# Fitting a minibinder to a ToxN/AbiQ family toxin

The surface this binder covers is rich in arginine and lysine, with a methionine and a few aromatic side chains among them. It belongs to a ToxN/AbiQ family toxin from a type III toxin-antitoxin system. Nothing here comes from a binding experiment: every structure and outcome is computed.

Target sequence: MKWINVNEKYLDYLRAFEGRIPRTDYGSDKYKPFFGILFETEDFYYITQVSHAQPRHQKMKKQPDFFKIYDPQVLSRLIAVVNLNYMFPIPKNEVTPFVKKDIGTYRTFKSEEEKSKYIDLLDSEMKMINTMNLSDAAKDLYEKKYAFPDSRVSQRCLDYKVLEEYAKKWKIEK

Starting minibinder, 77 residues: QPLAKPTPEQKKQIREQIFDFYDIDDDEDGEKEKAEILKLIAEEDPEDLREFLNQVQPQVLDVSKLTEEELKAILRN

Computed backbone of the complex, before any changes:
Amino acid sequence: MKWINVNEKYLDYLRAFEGRIPRTDYGSDKYKPFFGILFETEDFYYITQVSHAQPRHQKMKKQPDFFKIYDPQVLSRLIAVVNLNYMFPIPKNEVTPFVKKDIGTYRTFKSEEEKSKYIDLLDSEMKMINTMNLSDAAKDLYEKKYAFPDSRVSQRCLDYKVLEEYAKKWKIEK
Amino acid sequence: QPLAKPTPEQKKQIREQIFDFYDIDDDEDGEKEKAEILKLIAEEDPEDLREFLNQVQPQVLDVSKLTEEELKAILRN
């Protein structure tokens, strides 16, 4: 897995059909990259984001779509969570590598210290993400959404196949 | 046009989705734990509450346009 940037015009397009498609907040002090590739289909990559750790996450249990990320230096410290139910399809040419040295062009920082801490946080998160086998979990969740549509997990998933149909139209019409 | 408000059934579905993330006993202690969990979540900043409810809710409700009080009302009976 790696941090990635995405074409903001594609996200704006897709968000017109699913308001829960996340924003990157490109150029702000809230910018958050995506990560992937969770898995791929013939036409698409599946990608998602991490969420900032909050007090509510402490007692939440692991689910087919919910995973906790701990600090690799302090294994008891929860630093982020992953909600795979929010994963979504993107055309493969709409993804670009996230370049850490260029982070000041993506996100504003109050100081070089704040910038360095954010880079360290991203590195810590990615180190742990690469131990979690999220690719298999994402594939299993995609299958579960449609094999067991009445399950609670499936009910909170996005409609991946509907989003794929919109993404196909983007590819044809762009 | 006024903001869409969740129905009682939608509120029930959202709360059931929240509780799916916790080990809750099927007894009186479990009912007390549910109330404590909902109170904890309701005390978060509105932005964090909106993010969480958006992540756990069924695909039939858009919480992005609810006010802070409307978001908290989802967690109250």

Each trial mutates the template, meaning the best design so far, and is compared with it.

## Helix 2 and the end of helix 3

Q: What does I to M at position 41, in the binder's helix 2, do?

A: Predicted affinity increases, and this variant becomes the template. Both side chains rest against target R56, so the local contact does not explain the gain, although binder Q57 now reaches target R20.

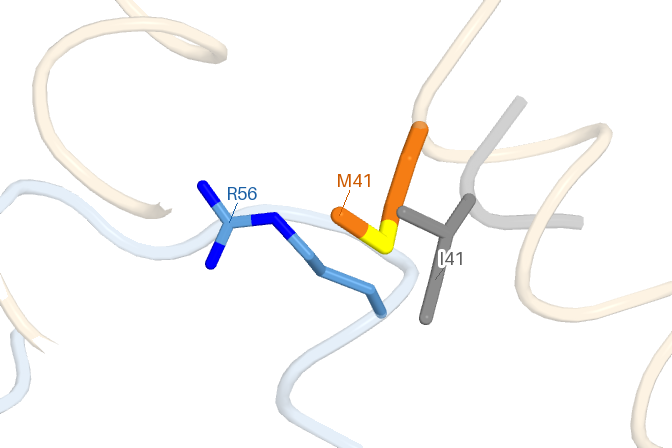
I to M at position 41 beside target R56, with the old side chain gray, the new one orange and target residues blue. Throughout, dashed lines are the polar contacts of just the one model drawn; a bond that most other predictions lack is treated as absent in the text.

Q: What follows from M back to I at position 41, Q to I at position 55 and P to G at position 58?

A: The design scores above the template and replaces it. Binder I55, in helix 3, gives up glutamine's hydrogen bonds to target S51 and N83, but keeps the packing against N83 and Y86 and the backbone bond to N85. In the following loop, glycine loses most of proline's contact with target Q155. A nonpolar residue may suit the tyrosine ring, though no mutation is isolated.

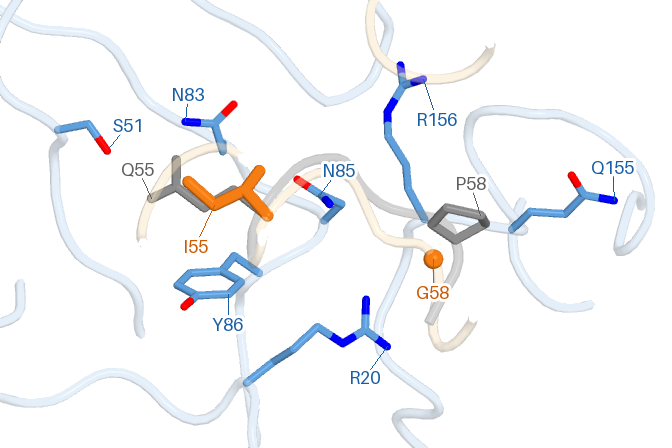
Q to I at position 55 and P to G at position 58, with target N83, Y86 and Q155.

## Across the three helices

Q: How does the binder fare with F to W at position 21, E to L at position 47 and D to K at position 62?

A: It is far less likely to bind, by the model, and cannot be placed reliably. In the template, binder F21 in helix 1 nestles among target M60, Q63, F66 and R156, binder E47 in helix 3 pairs with target K30, and loop residue D62 only grazes target G19. Losing acids near a basic surface is one plausible cause.

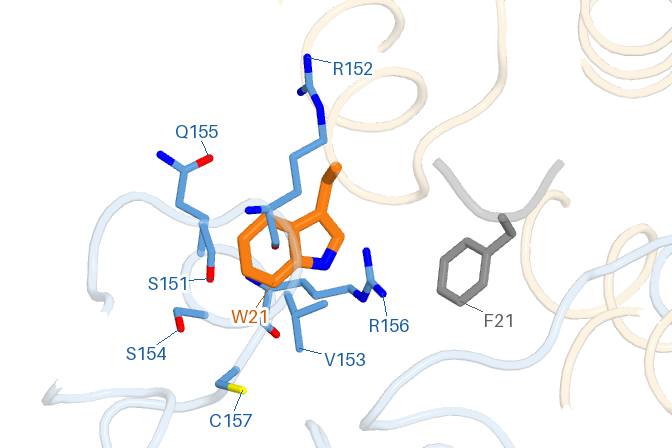
F to W at position 21, laid onto the template's pose, near target R152 and R156.

Q: What about N to Q at position 54, in helix 3?

A: This variant is predicted to bind worse. Glutamine still lies against target R20 but lacks asparagine's hydrogen bond to target Y86. The extra methylene probably carries the amide out of position.

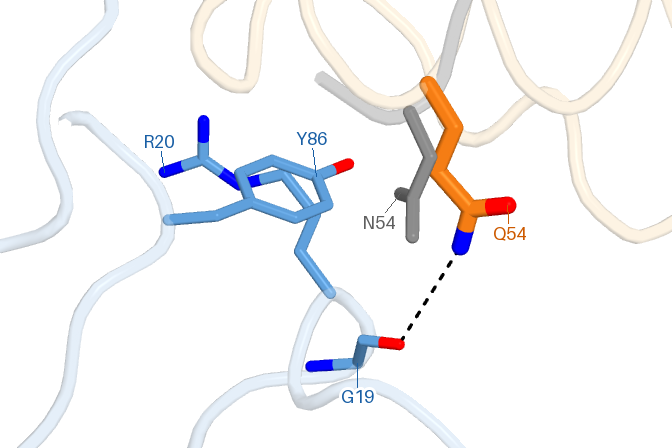
N to Q at position 54, with target G19, R20 and Y86.

## Around target R56 and along helix 3

Q: What comes of L to K at position 40, E to L at position 44 and F to D at position 52?

A: Predicted affinity decreases sharply. Binder K40 loses leucine's packing against target P55 and R56, and loop residue L44 cannot keep glutamate's salt bridge to that arginine. Binder D52 forms a replacement bridge, which suggests that charge pairing is insufficient without nonpolar packing around it.

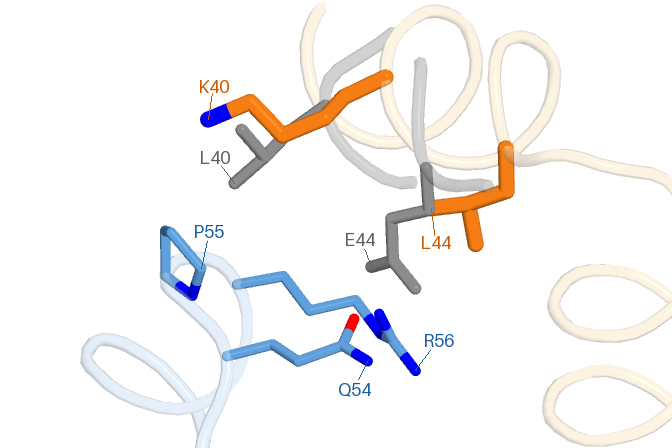
E to L at position 44 and L to K at position 40, with target Q54, P55 and R56.

Q: And E to F at position 44, E to H at position 51 and I to V at position 55?

A: The variant scores far below the template, with no dependable binding geometry. It removes the acids that pair with target R56 and K32 and shortens the side chain against target N83 and Y86. Any of these could contribute.

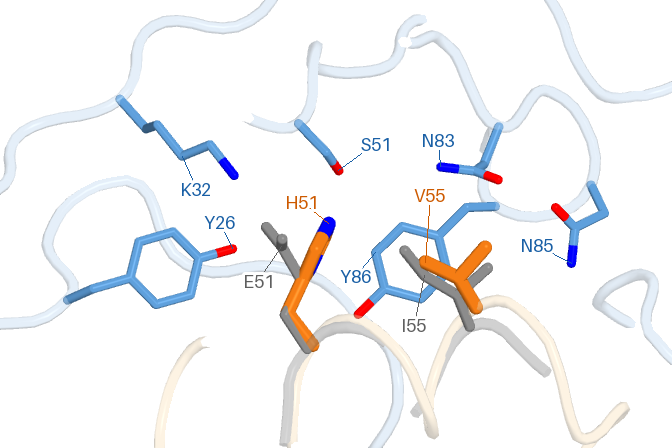
I to V at position 55 and E to H at position 51, laid onto the template's pose, with target K32, S51, N83 and Y86.

Q: What happens with E to I at position 47, I to Q at position 55 and S to N at position 64?

A: Binding is predicted to be much worse. Binder I47 touches target Y26 and K30 but loses the salt bridge to the lysine. New hydrogen bonds, from binder Q55 to target N83 and from binder N64 to the backbone of target G19, evidently do not compensate. Helix 1 also loses polar links to target R152 and R156.

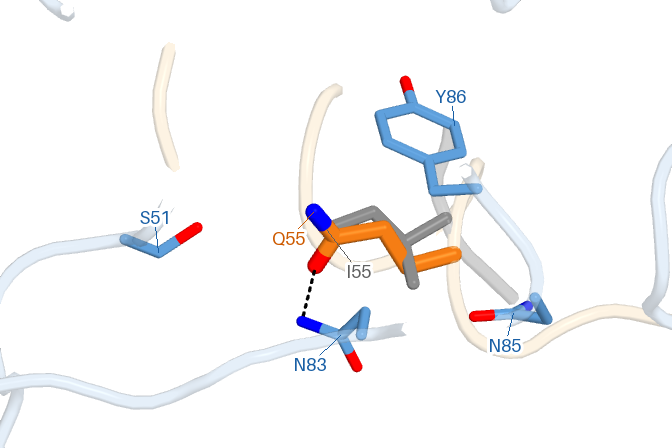
I to Q at position 55, with target S51, N83, N85 and Y86.

Q: How do E to Q at position 16, L to E at position 40 and D to T at position 48 play out?

A: By the model, the design is far less likely to bind, and its placement is uncertain. In the template, binder E16 pairs with target R152, binder L40 covers target P55 and R56, and binder D48 hydrogen-bonds to target Q54. Removing two acids while charging a packing position may weaken several sites together.

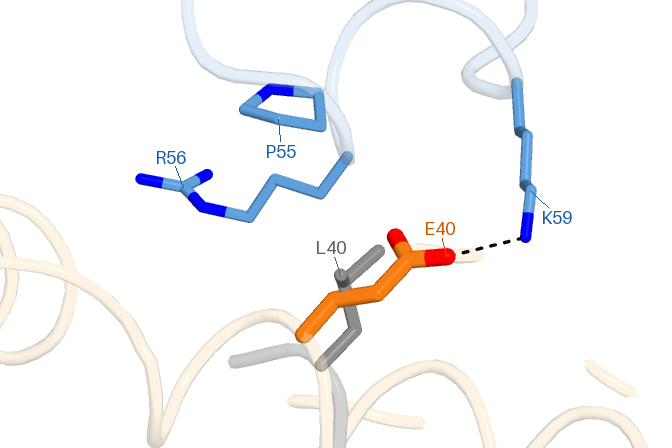
L to E at position 40, with target P55, R56 and K59.

## Helix 1 and the patch around target M60

Q: What is the effect of D to E at position 20, E to Q at position 51 and V to Y at position 56?

A: Predicted affinity decreases. Binder E20 keeps the salt bridge to target R156, and binder Y56 gains contacts with target M60, F66 and N83. Neutral binder Q51, however, loses the links to target K32 and S51, which may outweigh the added packing.

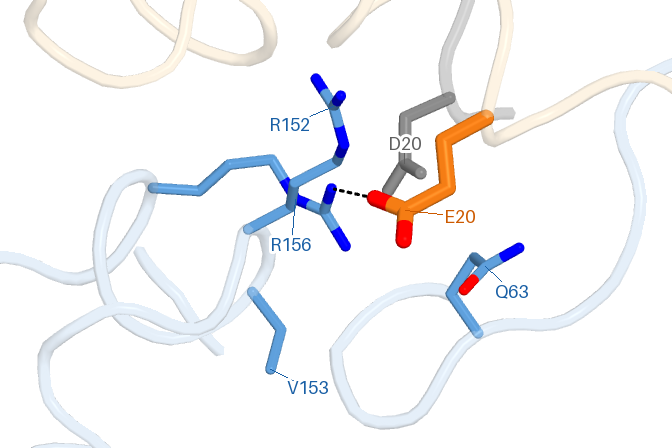
D to E at position 20, with target Q63, R152 and R156.

Q: What does F to M at position 21 do alone?

A: It scores below the template. Methionine meets the same target residues as phenylalanine and keeps the backbone bond to target K61. Elsewhere, binder D23 loses its salt bridge to that lysine and binder D48 its hydrogen bond to target Q54, so the cost may be indirect.

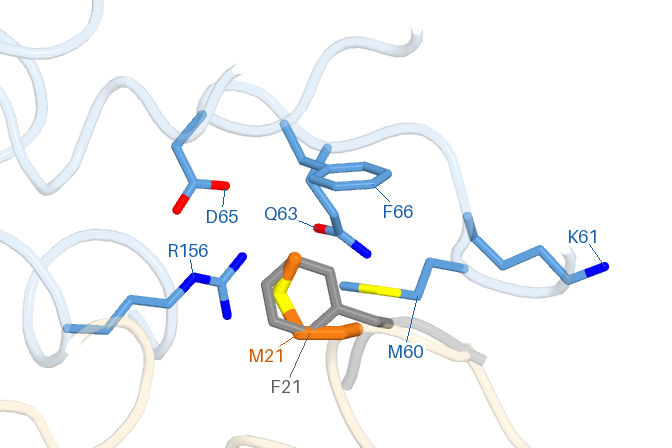
F to M at position 21, with target M60, K61, Q63 and F66.

Q: Where do Q to W at position 17, F to W at position 21 and D to S at position 48 leave the design?

A: Predicted affinity is about unchanged, and the template stays. Binder W17 leans on target R152 without glutamine's hydrogen bonds, binder W21 keeps phenylalanine's partners, and binder S48 still bonds to target Q54. Tryptophan can apparently fit at position 21, which points suspicion in the earlier tryptophan trial toward the accompanying mutations.

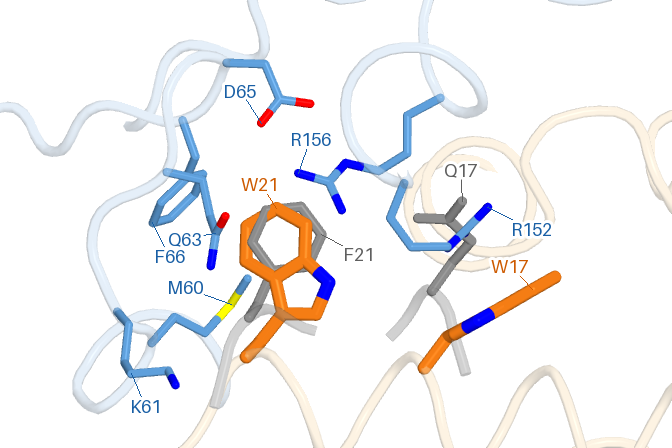
F to W at position 21 and Q to W at position 17, with target M60, F66, R152 and R156.

Q: What results from Y to F at position 22, E to H at position 44 and E to K at position 51?

A: The variant is predicted to bind far worse, and no reliable complex emerges. Phenylalanine lacks the hydroxyl that presumably bonds to the backbone of target R56. The acids pairing with target R56 and K32 are also gone, and the new lysine may repel the latter.

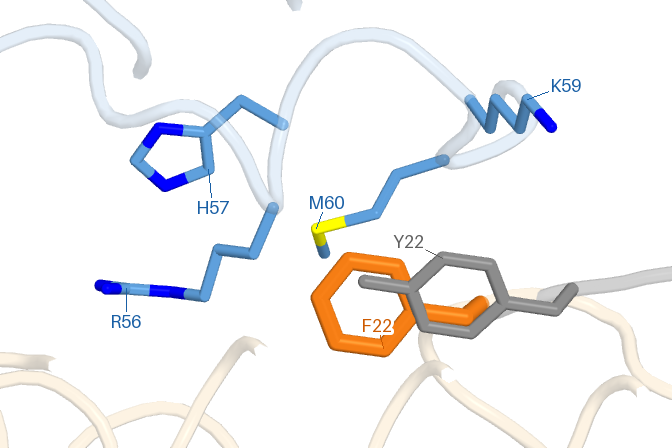
Y to F at position 22, laid onto the template's pose, with target R56, K59 and M60.

## Helices 1 and 3 and the trailing loop

Q: How does the design respond to D to N at position 20, E to W at position 47 and G to Q at position 58?

A: It scores far below the template, and the binder shifts on the target. Binder W47 spreads over target Y26, K30 and K32, and binder Q58 bonds to the backbone of target Q155. The salt bridges from positions 20 and 47 to target R156 and K30 vanish, and they may have helped hold the original orientation.

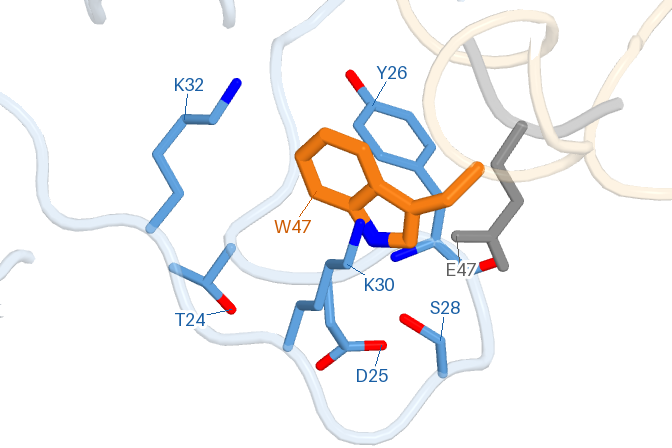
E to W at position 47, with target Y26, K30 and K32.

Q: What about D to A at position 20, D to Y at position 48 and I to L at position 55?

A: Predicted affinity decreases steeply, leaving no trustworthy pose to inspect. Alanine cannot pair with target R156, tyrosine puts bulk where aspartate bonds to target Q54, and leucine changes the shape offered to target N83 and Y86. Their effects cannot be separated.

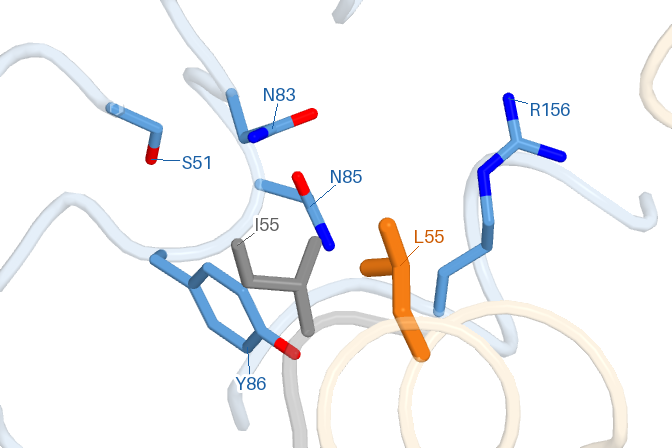
I to L at position 55, with target N83, N85 and Y86.

Q: What do F to M at position 21, Q to G at position 59 and S to N at position 64 do together?

A: The design is more likely to bind, by the model, and becomes the template. Binder M21 sits against target M60, Q63 and F66, while binder G59 largely lets go of target R20. Binder N64 hydrogen-bonds to the backbone of target G19, which serine only brushes. Since methionine alone scores lower, the loop mutations probably supply the gain, though neither is tested singly.

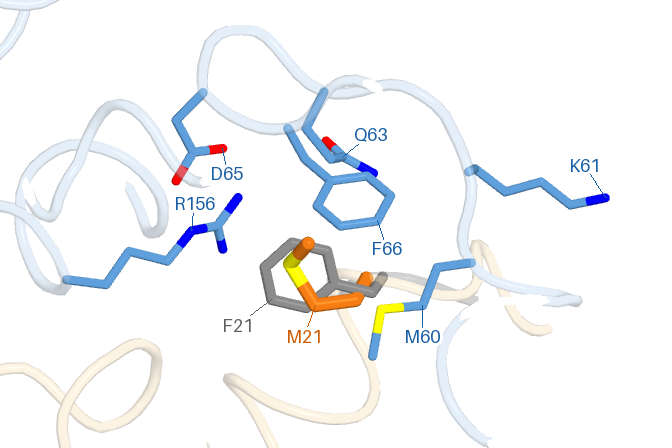
F to M at position 21, with target M60, Q63, F66 and R156.

## The whole interface

This last template is the best overall and is predicted to bind far better than the start. It carries M21, I55, G58, G59 and N64.

Final sequence: QPLAKPTPEQKKQIREQIFDMYDIDDDEDGEKEKAEILKLIAEEDPEDLREFLNIVQGGVLDVNKLTEEELKAILRN

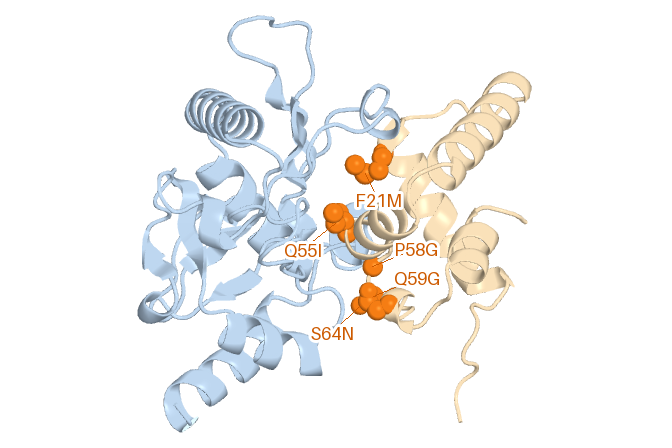
The final complex, with the target pale blue, the binder pale orange and side chains that differ from the start as orange spheres.

The predictions favor acids facing this basic surface: binder E16, D20, E44 and E51 pair with target R152, R156, R56 and K32, respectively. Binder E47 also seems worth keeping, since every variant replacing it scores far lower, though always alongside other mutations.

Among the charges, they favor nonpolar packing: binder L40, I41 and F52 around target P55 and R56, a sizeable hydrophobic residue at position 21 against target M60 and F66, and binder I55 against target Y86. The best design also keeps hydrogen-bonding Q17 and Y22 and the short amide N54, with two glycines and an asparagine in the trailing loop. The predictions disfavor stripping away the paired acids, charging the packing positions, lengthening the side chain at 54 and trading salt bridges for bulk.